# Point mutations in a minibinder against bile acid 7α-dehydratase

The target is bacterial bile acid 7α-dehydratase, an enzyme in the pathway that forms secondary bile acids. Its binding site comprises a helix with acidic and nonpolar residues, flanked by loops and strands.

Target sequence: MSDDVEAIKQLKARYCRYLDTKDIDSWRGLFAEDVVVKLDMAVSTGGADPQTAPPLNGFEEFFPVVWGGVEHAATVHHCHTPEIMLTSDTTATGIWAMEDMLFFADGNELHGAGHYHETYEKRDGTWQITSLHLTRTLLKFKGA

Starting binder sequence: GLRLIGIKRKPVNPGRSLVNVFVENDAGTFMKLIFVAPDDDESVRDPNRVIPQAVEPFANRAALEEALR

A model of the two together, with the target as the first chain:
């Protein structure tokens, strides 16, 4: 296993941990400044008809959307065994099965599952996420 | 369907804003839909055309109105 594949696995593990622990400064450091992000949130339960929102351009658009969704929630993000491909000495792709749960203080919950489709670039010896598309196979809202 | 209660905007880039669209669905759940859109995108006033990028629920109308204030 190459050191680059392991580094990318560690990068995504930190993505999940920093987000769930609300360590936003560390979380920001995982992304290229010009990251392009697509989040599929408006899907029917069961993933039968997902809708893809227009891209978020750069971390400055990405962060307030994510923070707006997780700021007032206890969250669990789990990413599972990836499909990683090194496409050059400094570029790679990854596909991660994922599930997430958000628990709000009022008892509402959001349960989701899907896949991260990501690209990475090694810049100054450090891998960063350069694009992220979260596709959904499940997104279920549960009321209190 | 979704019924519009209110909208809040905050600039995030030139010509683009973070938008929160506050709604009630047919099941009686109150929530805000969170996304980035061009400042001149008037379609955000029809919440049934919005494709949210994140959501936050509220316990009741009063909690939503507090957040909207």
């Amino acid at each position: 296993m190459s050191d680059d594949v392991e580094a990318i696995k560690q990068l995504k593990a930190r993505y999940c941990r920093y987000l769930d622990t609300k360590d936003i400064d560390s979380w920001r450091g995982l992304f290229a400044e010009d990251v392009v992000v697509k989040l599929d949130m408006a899907v029917s339960t069961g993933g039968a008809d997902p809708q893809t929102a227009p891209p978020l351009n750069g971390f400055e658009e990405f962060f307030p959307v994510v923070w707006g969704g997780v700021e007032h929630a206890a969250t669990v993000h789990h990413c599972h065994t990836p499909e990683i491909m090194l496409t050059s000495d400094t570029t790679a792709t990854g596909i991660w099965a994922m599930e997430d749960m958000l628990f709000f203080a009022d008892g509402n919950e959001l349960h989701g599952a899907g896949h991260y489709h990501e690209t990475y670039e090694k810049r100054d010896g450090t891998w960063q996420i350069t694009s992220l598309h979260l596709t959904r196979t499940l997104l279920k809202f549960k009321g209190a | 369907g979704l019924r519009l209660i209110g909208i809040k905007r905050k600039p995030v880039n030139p010509g683009r804003s973070l938008v929160n669209v506050f709604v009630e669905n047919d099941a009686g759940t109150f929530m805000k839909l969170i996304f980035v859109a061009p400042d001149d995108d008037e379609s955000v006033r029809d919440p049934n055309r919005v494709i949210p990028q994140a959501v936050e629920p509220f316990a009741n109308r009063a909690a939503l109105e507090e957040a909207l204030r």

The 69-residue binder meets this site mainly through four strands. All structures and binding effects here come from computation rather than measurement. Each mutant is made from, and compared with, the current lead, initially the starting design.

## Ile34 to Thr

Mutating Ile34 to Thr, in the binder's third strand, is predicted to be deleterious. Isoleucine rests against target Gly68, whereas threonine touches Val65, and binder Glu56 loses its hydrogen bond to target His72. A smaller, more polar residue probably covers the helix less well.

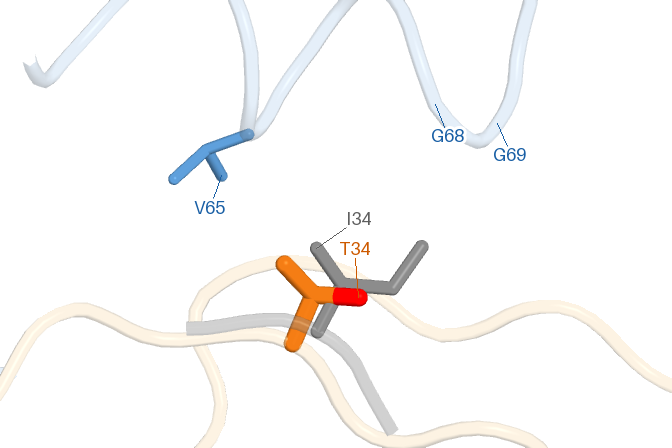
Ile34 to Thr, with the old side chain gray, the new one orange, and target Val65, Gly68 and Gly69 blue. Each close-up shows one of several predicted models, with close polar atoms joined by dashes; the text goes by what most predictions agree on, which may be fewer bonds.

## Gln53 to Phe

Gln53 to Phe, in the binder's fourth strand, is predicted to be strongly deleterious. Glutamine hydrogen-bonds to the backbone of target Pro54 and touches Ala53 and Leu56. Phenylalanine cannot form that bond, which may explain why no reliable complex emerges.

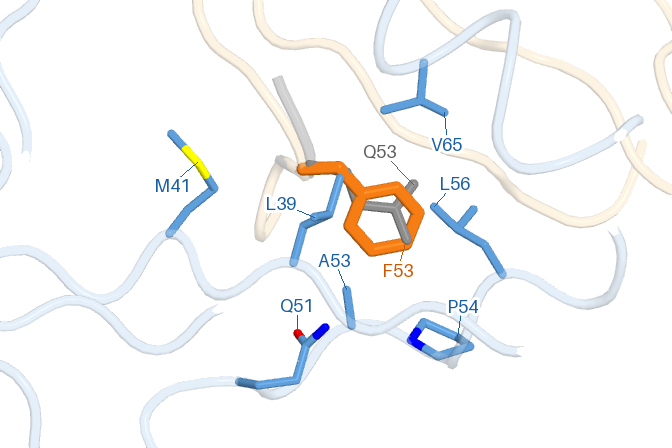
Gln53 to Phe, with target Ala53, Pro54 and Leu56.

## Gln53 to Glu

The prediction for Gln53 to Glu is also strongly deleterious, and the binder's placement becomes uncertain. Glutamate retains glutamine's shape but is charged and lacks its hydrogen-bond donor, suggesting that shape alone does not satisfy the target backbone at Pro54.

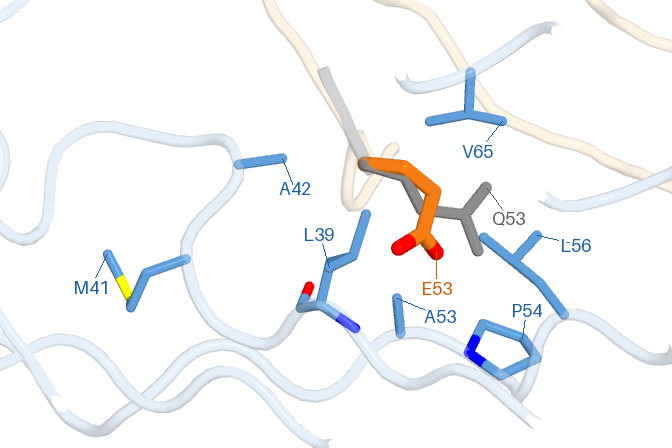
Gln53 to Glu, beside target Ala53, Pro54 and Leu56.

## Pro57 to Tyr

Changing Pro57 to Tyr in the fourth strand is predicted to be strongly deleterious. Proline nestles against target Phe104, Asn108 and Phe141, where a large aromatic ring may not fit. The mutant has no well-defined binding mode.

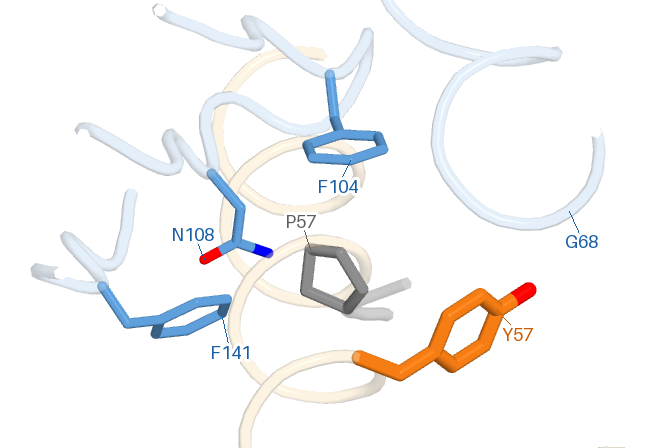
Pro57 to Tyr, overlaid on the earlier design's pose, with target Phe104, Asn108 and Phe141.

## Val55 to Ile

Val55 to Ile, also in the fourth strand, is predicted to be beneficial. Valine only grazes the target, while isoleucine reaches its Met41, Leu110 and Phe141. The extra carbon plausibly fills hydrophobic space, outweighing the contacts that binder Ile51 and Gln53 lose with target Ala53. This mutant becomes the current lead.

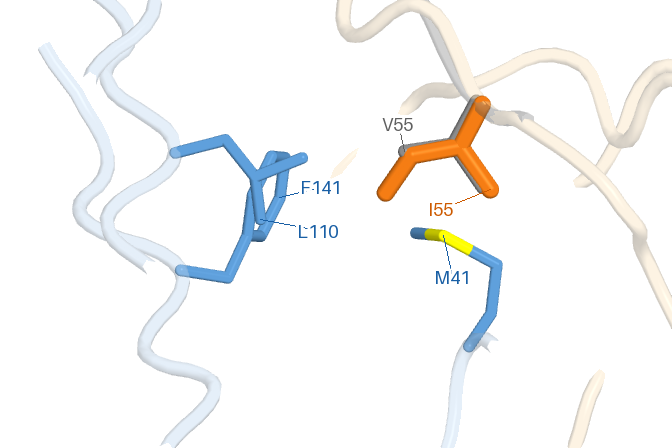
Val55 to Ile, with target Met41, Leu110 and Phe141.

## Val12 to Ala

In the first strand, Val12 to Ala is predicted to be strongly deleterious, yielding no dependable complex. Valine makes only marginal contact with target Glu60, Glu61 and Pro64, so the contacts do not explain an effect this large.

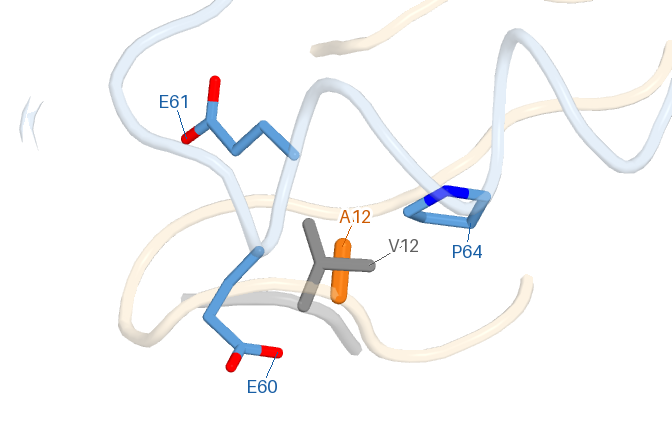
Val12 to Ala, superposed on the earlier pose, with target Glu60, Glu61 and Pro64.

## Asn13 to Lys

At the neighboring position, Asn13 to Lys is predicted to be beneficial. Asparagine hydrogen-bonds to target Glu61; lysine instead forms a salt bridge with it and adds a hydrogen bond to the backbone of target Asn57. Length and positive charge both appear to suit this acidic patch. The current lead now carries Lys13 and Ile55.

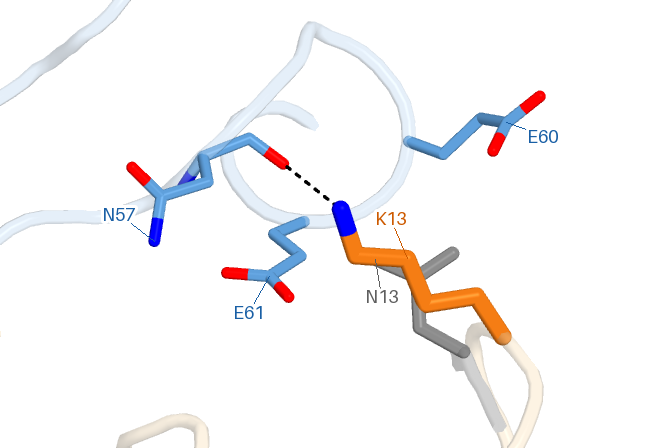
Asn13 to Lys, with target Asn57, Glu60 and Glu61.

## Ile34 to Ser

A deleterious effect is predicted for Ile34 to Ser. In the current lead, isoleucine covers target Val65 and Gly68, but serine keeps no consistent contact. As with threonine, the bond from binder Glu56 to target His72 disappears, suggesting that nonpolar bulk here helps seat the fourth strand.

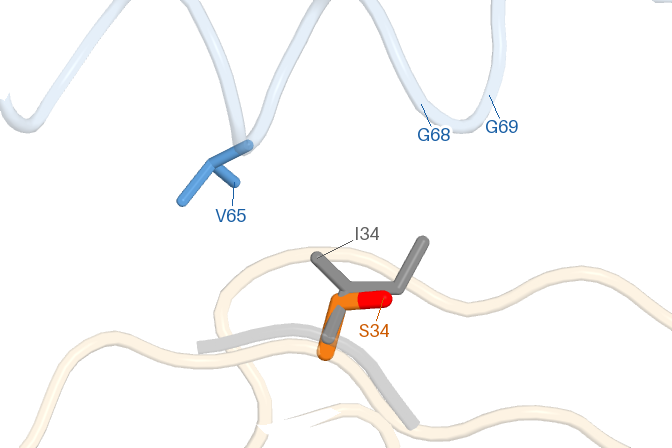
Ile34 to Ser, with target Val65, Gly68 and Gly69.

## Val12 to Arg

Val12 to Arg is predicted to be strongly deleterious. Despite offering a positive charge near target Glu60 and Glu61, the mutant cannot be placed reliably. Since alanine fares similarly, the β-branched valine may serve mainly to support the binder's own strand.

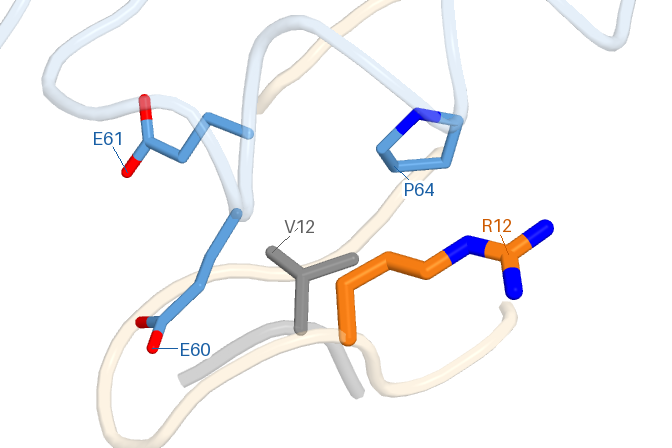
Val12 to Arg, overlaid on the earlier pose, with target Glu60, Glu61 and Pro64.

## Gln53 to Met

Mutating Gln53 to Met is predicted to be strongly deleterious, leaving the complex poorly defined. Methionine could in principle lie against target Leu56, but like phenylalanine and glutamate it cannot donate a hydrogen bond to Pro54. That shared deficiency is the likely cause.

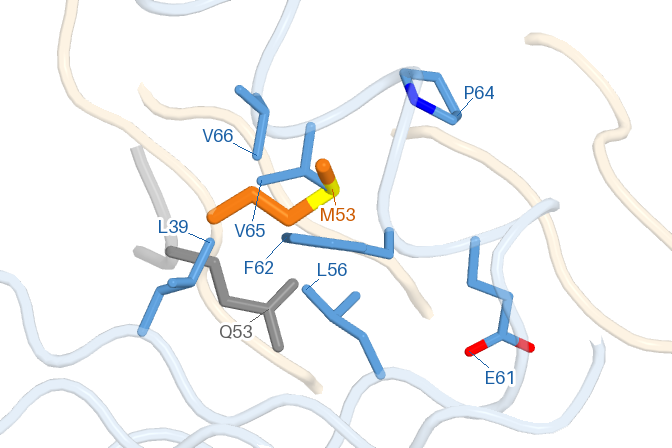
Gln53 to Met, superposed on the earlier pose, with target Leu39, Leu56 and Val65.

## Pro52 to Arg

In the loop before the fourth strand, Pro52 to Arg is predicted to be strongly deleterious, with no convincing bound arrangement. Proline scarcely meets target Leu39, Met41 and Ala53, so its value may lie in constraining the backbone beside binder Gln53.

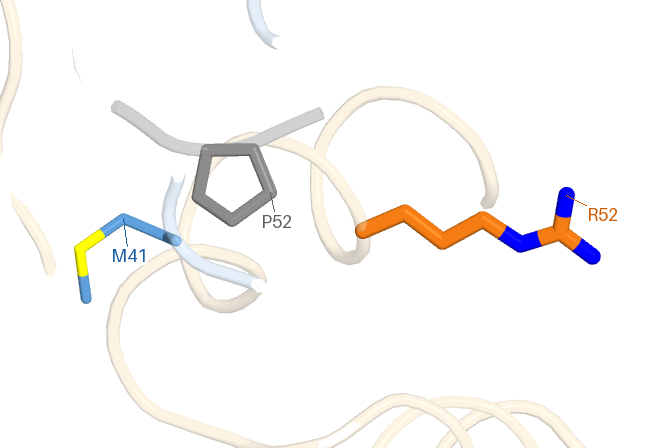
Pro52 to Arg, laid onto the earlier pose, with target Met41.

## Glu56 to His

Glu56 to His, in the fourth strand, is predicted to be neutral. Histidine keeps glutamate's contact with target Phe104 but gives up the hydrogen bond and packing with His72, which apparently contribute little. The current lead retains glutamate.

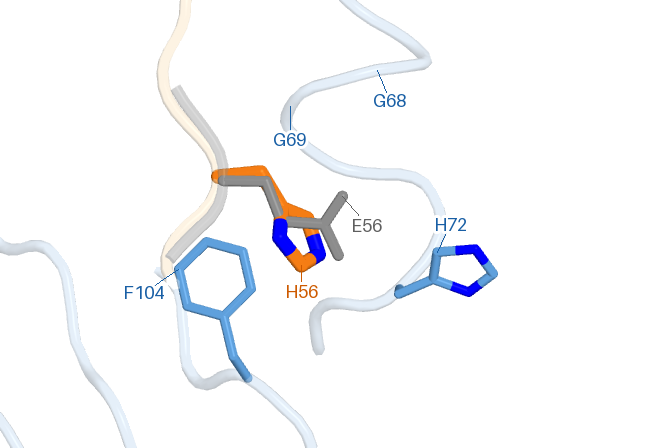
Glu56 to His, with target His72 and Phe104.

## Ala59 to Leu

A strongly deleterious effect is predicted for Ala59 to Leu, in the loop after the fourth strand. Alanine sits against target Asp106 and hydrogen-bonds to it through the binder backbone. Leucine may be too bulky for this close approach, and the mutant has no trustworthy placement.

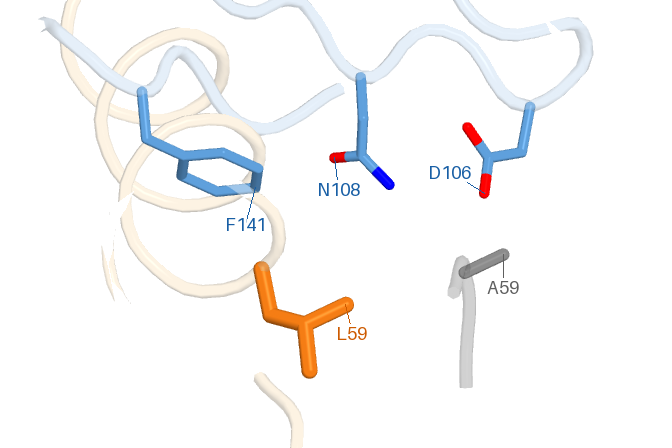
Ala59 to Leu, overlaid on the earlier pose, with target Asp106, Asn108 and Phe141.

## Glu56 to Ser

Changing Glu56 to Ser is predicted to be neutral and is not carried forward. Serine merely brushes target Gly68 and Phe104 and makes no bond to His72. This tolerance suggests that losing the His72 bond does not by itself explain the Ile34 mutants.

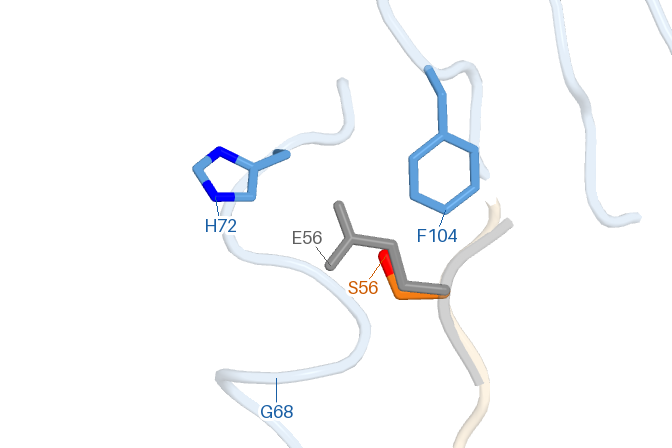
Glu56 to Ser, with target Gly68, His72 and Phe104.

## Ile51 to Glu

The loop mutation Ile51 to Glu is predicted to be strongly deleterious. Isoleucine lies on target Ala53 and Pro54, whereas glutamate hydrogen-bonds to target Gln51. Contacts also shift elsewhere, with binder Ile34 leaving target Gly68. The new polar bond seems a poor exchange for nonpolar packing.

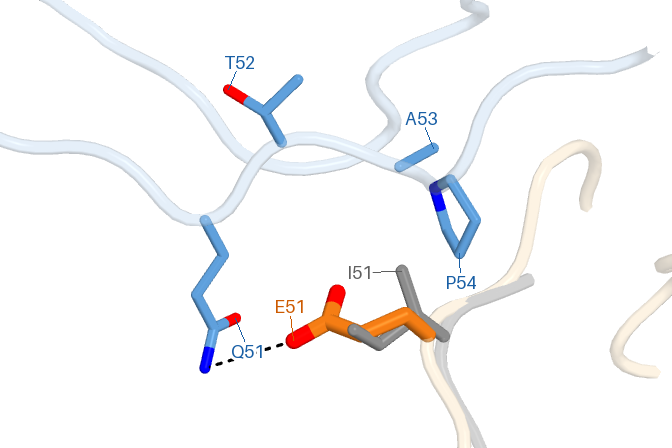
Ile51 to Glu, with target Gln51, Thr52, Ala53 and Pro54.

## Ala54 to Tyr

Within the fourth strand, Ala54 to Tyr is predicted to be strongly deleterious. Alanine touches target Val65, while tyrosine extends to Met41, Gly69 and Leu102. Other contacts rearrange, including the loss of binder Thr29 from target Phe141, so accommodating the ring may disturb the overall fit.

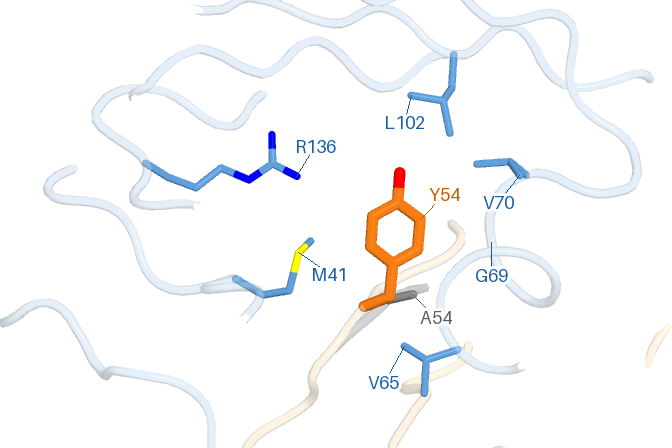
Ala54 to Tyr, with target Met41, Val65, Gly69 and Leu102.

## Ala54 to Gly

Ala54 to Gly is likewise predicted to be strongly deleterious, and no reliable complex results. Glycine removes the methyl group facing target Val65 and may loosen the strand. Together with tyrosine, it points to a narrow size preference.

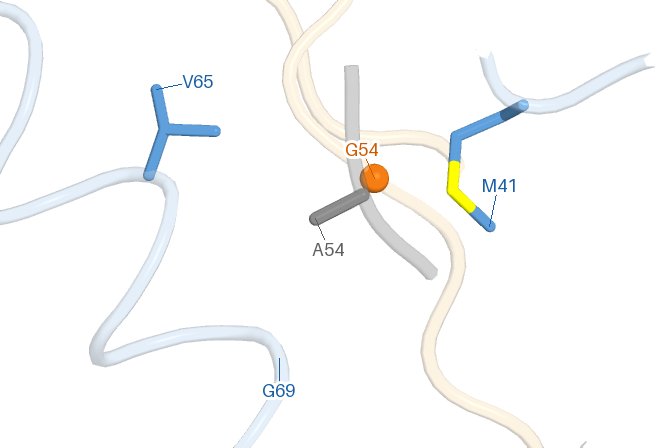
Ala54 to Gly, superposed on the earlier pose, with target Met41, Val65 and Gly69.

## Pro57 to Ser

For Pro57 to Ser, the prediction is strongly deleterious, with an uncertain binding mode. Small, polar serine probably replaces neither proline's rigidity nor the nonpolar surface it presents to target Phe104 and Phe141.

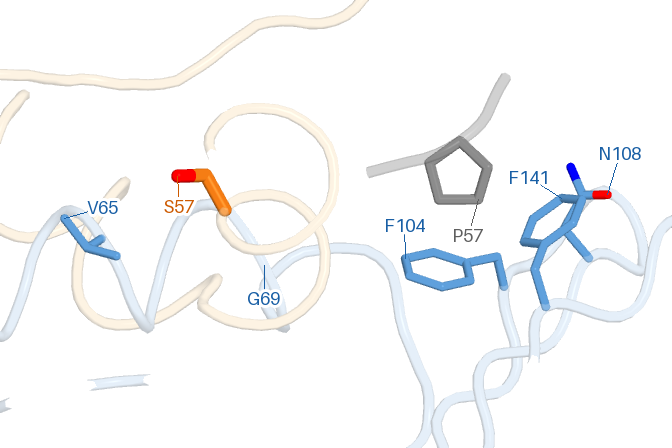
Pro57 to Ser, laid onto the earlier pose, with target Phe104, Asn108 and Phe141.

## Pro57 to Val

Pro57 to Val is predicted to be strongly deleterious. Valine still touches target Phe104, Asn108 and Phe141, so local contacts do not explain the result, although binder Arg16, Ile51 and Glu56 each lose some packing. The tyrosine, serine and valine mutants are all consistent with a need for proline's backbone geometry.

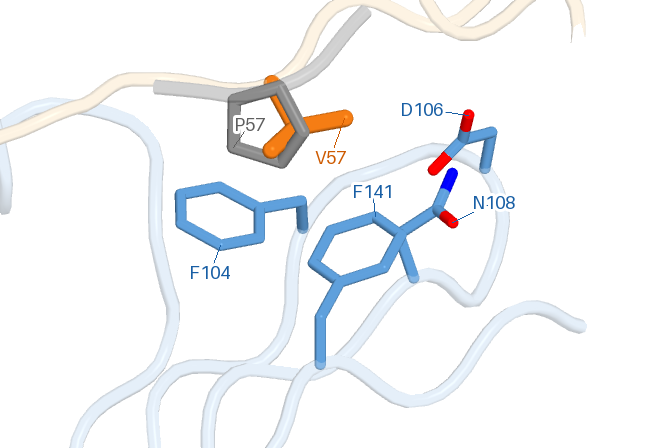
Pro57 to Val, with target Phe104, Asp106, Asn108 and Phe141.

## The final design and the target's preferences

The best design of the series combines Val55 to Ile with Asn13 to Lys. It is predicted to bind far better than the starting design, through a confidently modelled interface.

Final binder sequence: GLRLIGIKRKPVKPGRSLVNVFVENDAGTFMKLIFVAPDDDESVRDPNRVIPQAIEPFANRAALEEALR

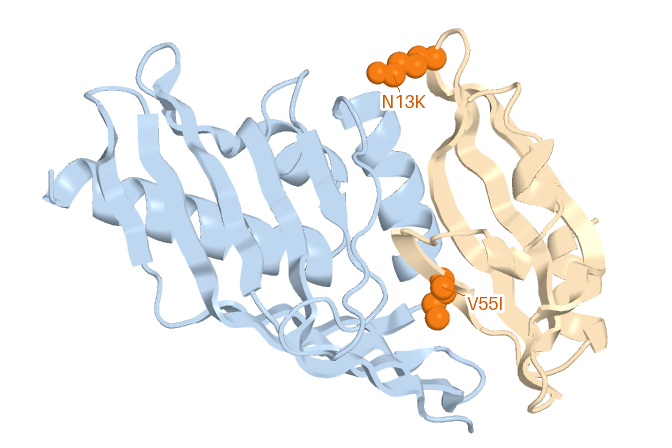
The final complex, with the target pale blue, the binder pale orange, and the mutated side chains Lys13 and Ile55 as orange spheres.

The predictions favor a closely fitted fourth strand and adjoining loops. This means an amide donor at binder position 53 for the backbone of target Pro54, alanine at 54 against target Val65, and isoleucine at 55 against target Met41 and Leu110. Proline is preferred at 57, beside the target's two phenylalanines, and a small residue at 59 beside target Asp106. Position 56 tolerates other polar residues.

Around this strand, the predictions favor nonpolar bulk at binder positions 34 and 51, and positive charge facing target Glu61, supplied by Lys13 alongside Arg16. They disfavor making the nonpolar contacts polar, placing large side chains at 54, 57 or 59, and replacing binder Val12 or Pro52 merely because they make little contact with the target.